Interviewer: The target is the fatty acid kinase subunit A-like C-terminal domain-containing protein from Eubacteriales: MNPSTEDMLNAIDQVNADTVFILPNNKNIILAANQAQMMVKDKKIVVIPTKTVPQGITAIINYVPDMSVEENEETMKQEITSVKTGQVTYAVRDTMIDDKEIKQGDYMGIGDKGILSVGSEVLEVAFQMVKEMMEDGLELISIYYGEEITEEMAGELKERIGKEFTACDIELQYGGQPIYYYIISAE

The starting nanobody, numbered sequentially along its chain: QVQLVESGGGSVQAGGSLRLSCAASGSNIIILPAGWYRQAPGKQRELVAAISIGGSTEYADFVKGRFTISRDNAKNTVYLQMNSLKPEDTAVYYCKALILRLNDPFFLAEYWGQGTQVTVSS

Modelled complex:
């Protein structure tokens, strides 16, 4: 048995319910969740193929207790497909990623399909990342700032994004995450 | 393991009051929407009251104005204050909640309590 599948089975065993939704926070554990789904006999396991924390949050918000399991599964799967996610972090060494030169001390904005922005200032990197994430029809930008970012710094980013994307609602929340300066979703 | 445990049921005279509690046991959990349901002998289970995580409430027509649902998110507990009780309120009362486990991955499931009896004498 794959060790990550065994860990998943043990975690499922701790959930005392007839139906369990599993919302992975990264794509690497989706395969383990799907394998566990096929092996569990005493519960109905529903895997929502969430690849990021913001996708998971969108799925949870859209759950309706009075709808069937199947209707909730379909709704959650549909709603997460429109969520774009970006993350801003710090480069610890010089490297080349996606044909972009990254120097130690740079900040990187990393989207669903690769690096979207690189630079020496976290605010500018975050803003450029959001610009690369946006497309017509997106209505909500959610900003989760990490432990290294102050409320004032996050507020400045929110205001700058709001001036550029006047048709979007912008939510700002303290996320407290330790490695990522920002986790940003657009949907 | 996560469990919902109801308490506060019992016998009371018509016009009296009871307060039901529903506590979720477990670590790293959040109660999302929650509600109280009841089932009288020979009848189908029916919604009494519901509350969202943010505190928005909904009440069945037959209990409106007499019952109040509330929650204490710090204690993972949902309450039903039942005032002006009538004999027709006699039933087993069940707590239902959508519970999120904050592990990686997230686990989301609906849980039912085992029920608590409320008996209202005329």
């Amino acid at each position: 048995m794959n060790p990550s599948t065994e860990d998943m089975l043990n975690a499922i065993d701790q959930v005392n319910a007839d139906t369990v939704f599993i919302l992975p926070n990264n794509k690497n554990i989706i395969l383990a969740a799907n394998q566990a789904q096929m092996m569990v006999k005493d519960k109905k396991i529903v895997v929502i193929p969430t690849k990021t924390v913001p996708q998971g949050i969108t799925a949870i918000i859209n759950y309706v207790p009075d709808m069937s399991v199947e209707e909730n599964e379909e709704t959650m799967k549909q709603e997460i497909t429109s969520v774009k996610t970006g993350q801003v972090t710090y480069a610890v060494r010089d490297t080349m990623i996606d044909d972009k030169e990254i120097k130690q001390g740079d900040y990187m904005g990393i989207g669903d399909k690769g690096i979207l922005s690189v630079g020496s200032e976290v605010l500018e990197v975050a803003f450029q990342m959001v610009k690369e994430m946006m497309e017509d029809g997106l209505e909500l930008i959610s900003i989760y700032y990490g432990e290294e970012i102050t409320e004032e710094m996050a507020g400045e980013l929110k205001e700058r994004i709001g001036k550029e994307f006047t048709a979007c609602d912008i939510e700002l929340q303290y996320g407290g995450q330790p490695i990522y300066y920002y986790i940003i979703s657009a949907e | 393991q996560v469990q919902l445990v109801e308490s506060g049921g019992g016998s009371v005279q018509a016009g009296g009051s009871l307060r039901l509690s529903c506590a979720a046991s477990g670590s790293n959990i959040i109660i999302l929407p929650a509600g109280w349901y009841r089932q009288a002998p020979g009848k189908q289970r029916e919604l009494v009251a519901a509350i969202s995580i943010g505190g928005s409430t909904e009440y069945a027509d037959f209990v409106k104005g007499r019952f109040t649902i509330s929650r204490d998110n710090a204690k993972n507990t949902v309450y039903l204050q039942m005032n002006s009780l009538k004999p027709e309120d006699t039933a087993v009362y069940y707590c239902k909640a959508l519970i999120l486990r904050l592990n990686d991955p997230f686990f989301l499931a609906e849980y039912w309590g085992q029920g608590t009896q409320v008996t209202v004498s005329s």

Designer: Every structure and effect on binding here is computed by a predictive model rather than measured.

Interviewer: Does L108D, in the binder's CDR3, reduce its affinity for the target?

Designer: Yes, predicted affinity falls sharply, so the starting design remains the baseline. L108 makes a backbone-to-backbone hydrogen bond with target F21 and rests against target F21 and Y63. With aspartate, no reliable binding arrangement emerges, probably because burying a charge beside these aromatic rings is costly.

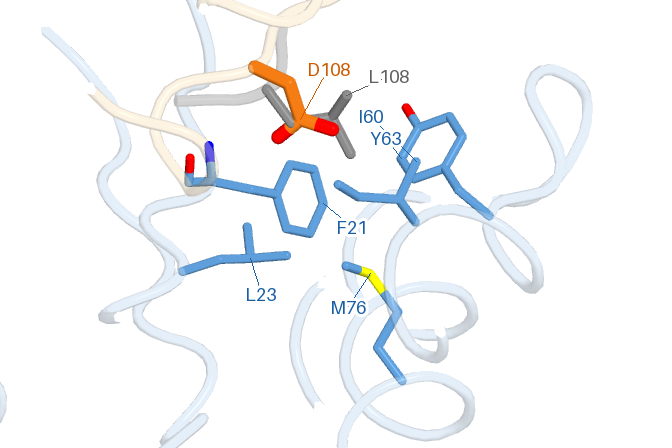
L108D laid onto the earlier design's pose, with the old side chain gray, the new one orange, and target F21, L23, I60, Y63 and M76 blue. The close-ups each come from a single predicted structure, whose polar contacts are dashed; the description keeps to bonds found in a majority of the models.

Interviewer: Does F106V, also in CDR3, weaken or strengthen binding?

Designer: It weakens predicted binding and is dropped. F106 pairs its backbone with target L23 and leans on target L23 and I60, whereas the valine variant's placement is uncertain. Valine is hydrophobic too, but may be too small to cover this patch.

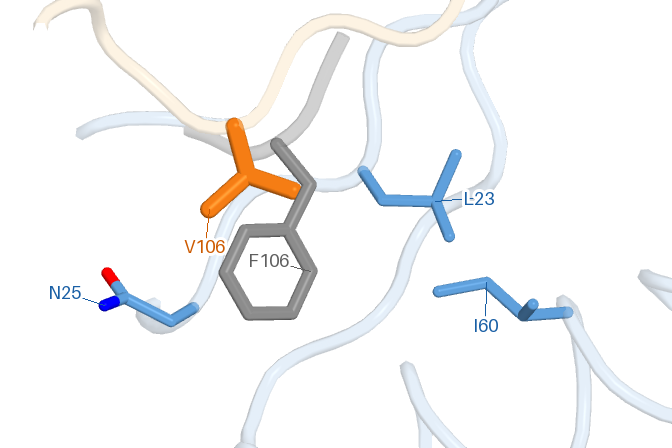
F106V with target L23, N25 and I60.

Interviewer: Where does I53R, in the binder's CDR2, stand relative to the baseline?

Designer: Ahead in predicted binding, so it becomes the baseline. Neither isoleucine nor arginine here touches the target consistently, so the contacts don't explain the gain.

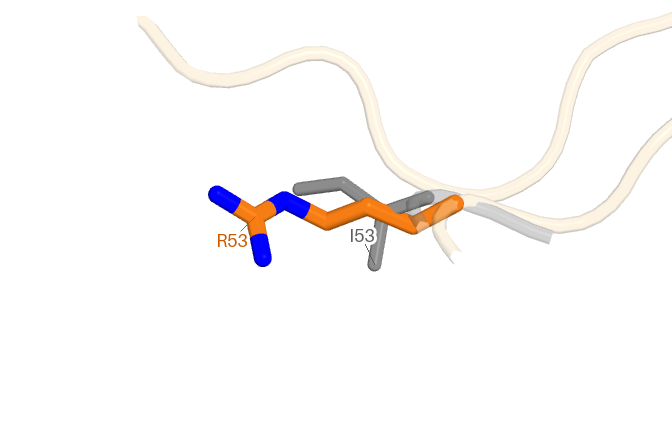
I53R, with no target residue close enough to be drawn.

Interviewer: Is the CDR3 swap L98I an upgrade or a downgrade?

Designer: A large predicted downgrade, so leucine stays. L98 sits against target Y63, and with isoleucine the binder cannot be placed reliably. The two are the same size, which suggests that shape matters: isoleucine branches closer to the backbone and may fit poorly.

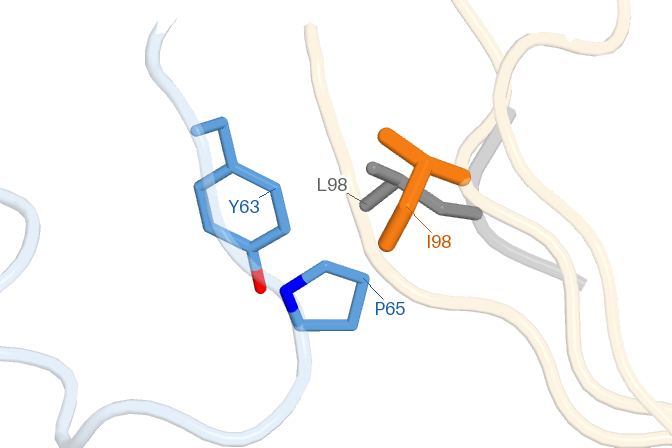
L98I with target Y63 and P65.

Interviewer: Does F106W reduce the binder's affinity?

Designer: No, it greatly raises predicted affinity and joins I53R in the baseline. Before the swap, F106 touches target L23, N25, V53 and G56. Tryptophan keeps these and the backbone bond to target L23, and also reaches I57 and I60 on the target's helix. Its larger ring system probably fills this mostly hydrophobic patch better, consistent with the loss for valine. The binder's Q1 also gains contact with target N16, and its V2 backbone hydrogen-bonds to that residue.

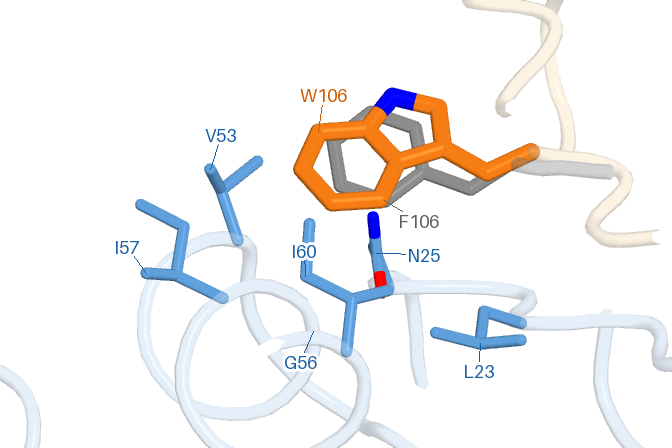
F106W with target L23, N25, V53, G56, I57 and I60.

Interviewer: Do L100F, L108A and Y111F, together in CDR3, weaken or strengthen binding?

Designer: They weaken it severely in the prediction, and none is kept. In the baseline, L100 meets target I60, L108 lies on target F21, and Y111 touches target N16 and A17. The variant has no dependable pose. Alanine could leave a gap, the ring at 100 could crowd its neighbors, or the lost hydroxyl could matter, but this trial cannot separate them.

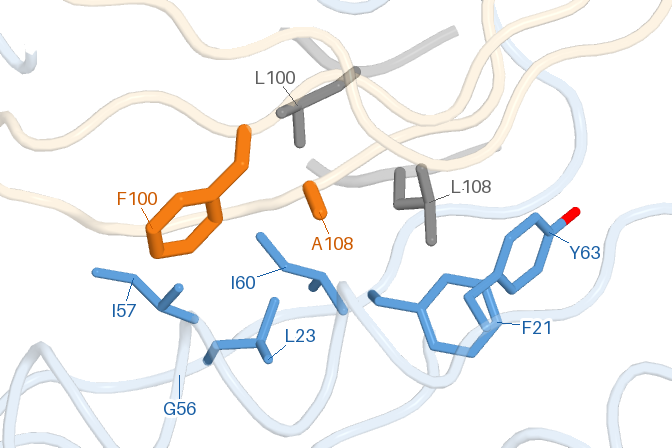
L108A and L100F with target F21, L23, G56, I57, I60 and Y63.

Interviewer: Where does the CDR3 swap E110W stand against the baseline?

Designer: About level in modelled binding, so it isn't adopted. E110 hydrogen-bonds to target Y63 and rests against it. Tryptophan also bonds to that tyrosine but leans on target P65. Binder A109 and Y111 pick up target V20 and V15 respectively, while binder Q1 and V2 lose target N16, and binder R101 loses its hydrogen bond to target Q14's backbone. The gains and losses may cancel.

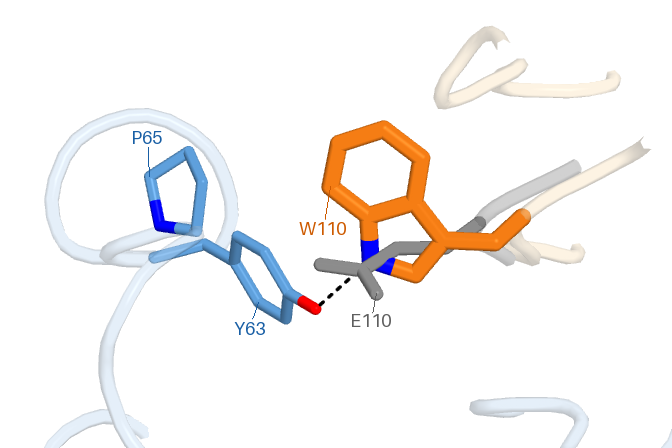
E110W with target Y63 and P65.

Interviewer: Is Y111L, next along CDR3, an upgrade or a downgrade?

Designer: Neither; it is a predicted sideways move, and tyrosine stays. Y111 touches target N16 and A17, while leucine keeps only the latter. Binder Q1 and V2 trade target N16 for hydrogen bonds to target Q14, with V2 also meeting target V15, and binder P33 loses target P65. This edge of the interface seems adaptable.

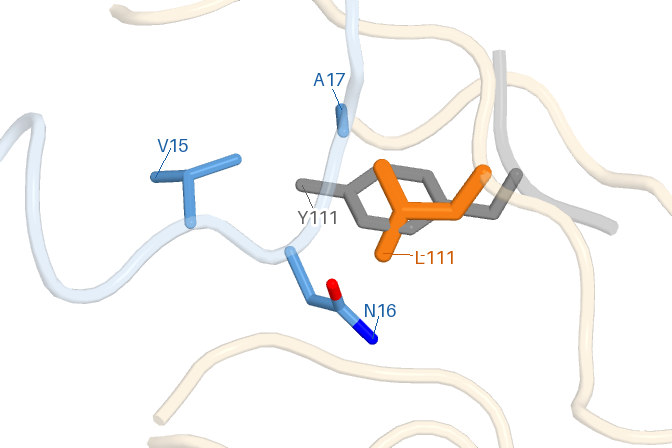
Y111L with target V15, N16 and A17.

Interviewer: Does combining P33H in CDR1 with P105V and E110W in CDR3 reduce affinity?

Designer: No, computed affinity rises, and all three enter the baseline. H33 touches target P65, as proline does. V105 keeps target M8 and P24 but gives up target I22 and I29. W110 again bonds to target Y63 and rests on target P65, and binder Q1, V2 and R101 lose the same contacts as with E110W alone. The contacts offer no clear explanation. Since E110W alone is level, replacing one or both prolines may help, but no single swap can take the credit.

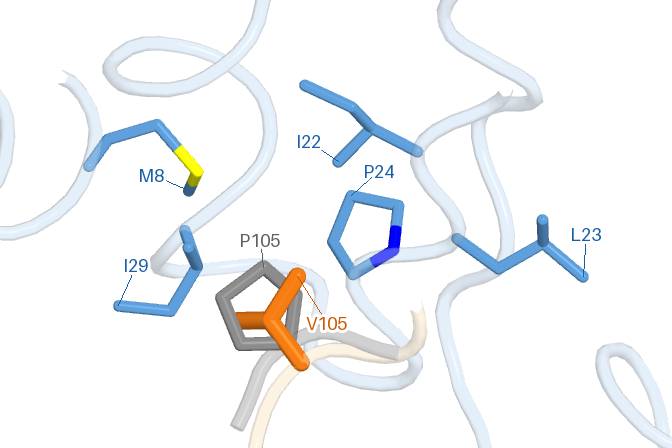
P105V with target M8, I22, L23, P24 and I29.

Interviewer: Do L32I in CDR1 and V105L and Y111R in CDR3 together weaken or strengthen binding?

Designer: They greatly weaken predicted binding, so the baseline holds. I32 keeps leucine's contact with target I60. L105 retains target M8 but loses target P24, and R111 only grazes target N16, where tyrosine sits snugly. Looser packing or the new charge may be responsible, though no swap is isolated.

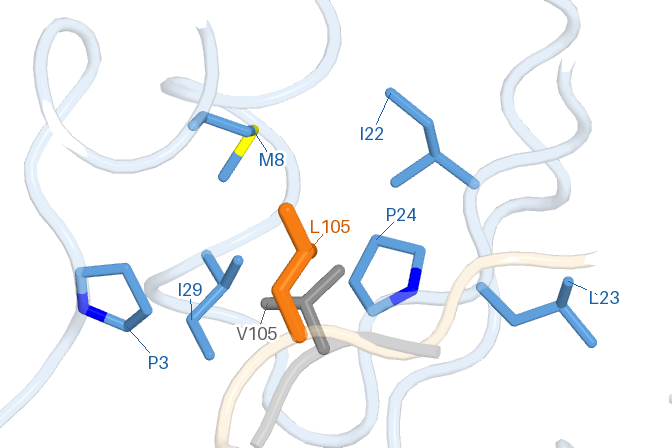
V105L with target P3, M8, I22, L23, P24 and I29.

Interviewer: Where does the binder's L108M variant stand relative to the baseline?

Designer: Level in expected binding, so leucine stays. Methionine preserves the backbone bond with target F21 and the packing against target F21 and Y63. It loses target I60, while binder F107 gains target M8. Another hydrophobic side chain of similar size apparently serves about as well.

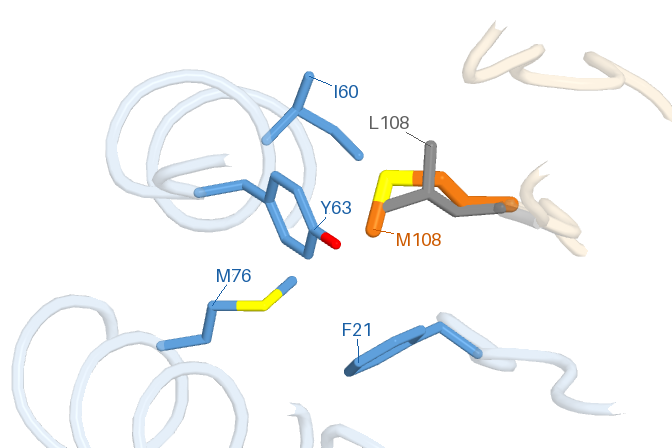
L108M with target F21, I60, Y63 and M76.

Interviewer: Is D104I, in CDR3, an upgrade or a downgrade?

Designer: Neither, by the prediction, and it isn't kept. D104 only brushes target P24, and isoleucine just skims target M1, P3, P24 and I29. Neither settles against the surface, which may be why exchanging a charge for a hydrophobic group matters little.

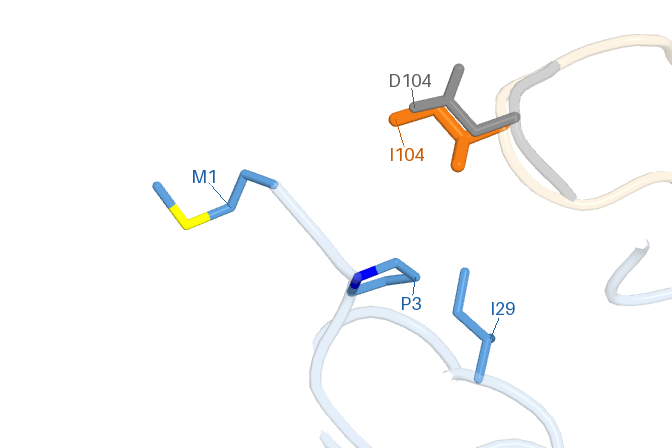
D104I with target M1, P3 and I29.

Interviewer: Does L108K reduce the binder's affinity?

Designer: Yes, predicted affinity drops steeply, and the baseline is unchanged. L108 nestles among target F21, I60 and Y63, while the lysine variant finds no convincing placement. With aspartate also costly and methionine tolerated, this site appears to reject charge of either sign.

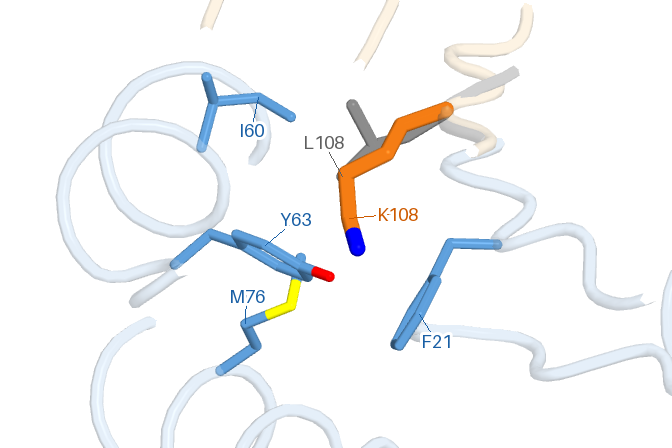
L108K laid onto the earlier design's pose, with target F21, I60, Y63 and M76.

Interviewer: Does H33V, in CDR1, weaken or strengthen binding?

Designer: Neither; modelled binding is steady, and histidine stays. H33 rests on target P65, which valine hardly reaches. That contact therefore seems to contribute little.

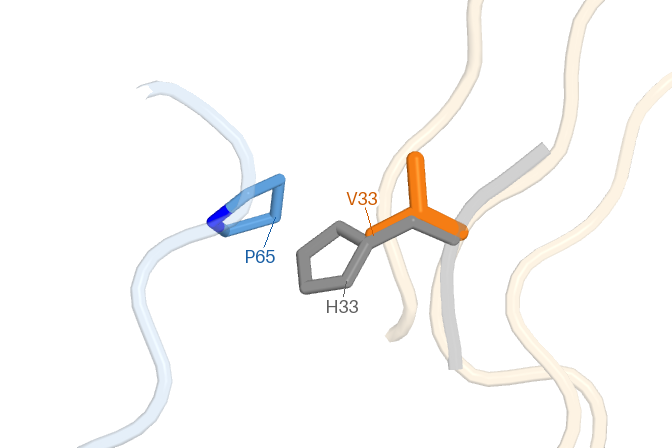
H33V with target P65.

Interviewer: Where does a variant with L98F, A109M and Y111D, all in CDR3, stand against the baseline?

Designer: About level in predicted binding, so none is carried forward. F98 keeps leucine's contact with target Y63. M109 settles on target V15 and A17, which alanine only brushes, while D111 loses tyrosine's hold on target N16. Binder R101 gains target V15, and binder L108 exchanges target Y63 for target L23. The swaps may each be mild or may offset one another.

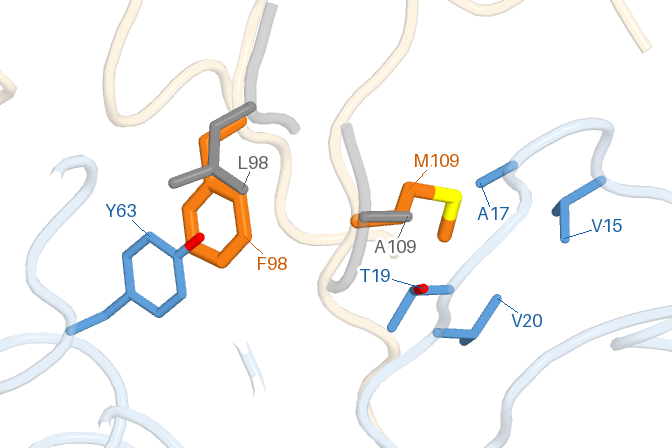
A109M and L98F with target V15, A17, T19, V20 and Y63.

Interviewer: Which design is best overall?

Designer: The one carrying P33H, I53R, P105V, F106W and E110W. Its interface is confidently modelled, and it is predicted to bind far better than the start: QVQLVESGGGSVQAGGSLRLSCAASGSNIIILHAGWYRQAPGKQRELVAAISRGGSTEYADFVKGRFTISRDNAKNTVYLQMNSLKPEDTAVYYCKALILRLNDVWFLAWYWGQGTQVTVSS

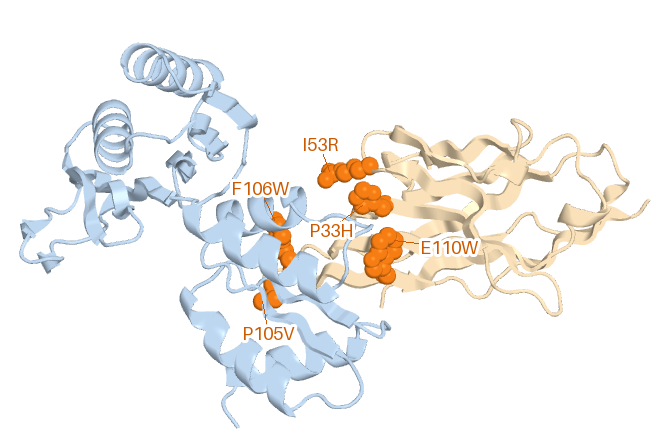
The whole final complex, with the target pale blue, the binder pale orange, and side chains that differ from the start as orange spheres.

Interviewer: What does this target want from a binder?

Designer: The predictions favor a CDR3 that pairs its backbone with a target strand, binder 106 to target L23 and binder 108 to target F21, while covering the hydrophobic surface nearby. Binder 106 does best with a large aromatic, tryptophan over phenylalanine over valine, and 108 suits leucine or methionine. Between them, binder F107 lies on target A11, V15, V20 and I22, though no trial varies it. Binder L98 rests on target Y63, with phenylalanine tolerated in one combination, and binder L32 and L100 cover target I60.

Binder positions 33, 104, 110 and 111 each accept a quite different side chain with little predicted change, and arginine is favored over isoleucine at binder 53 without any lasting contact. The predictions argue against charge at 108, a small side chain at 106 and isoleucine at 98. They also disfavor the combinations L100F/L108A/Y111F and L32I/V105L/Y111R, without singling out a swap in either.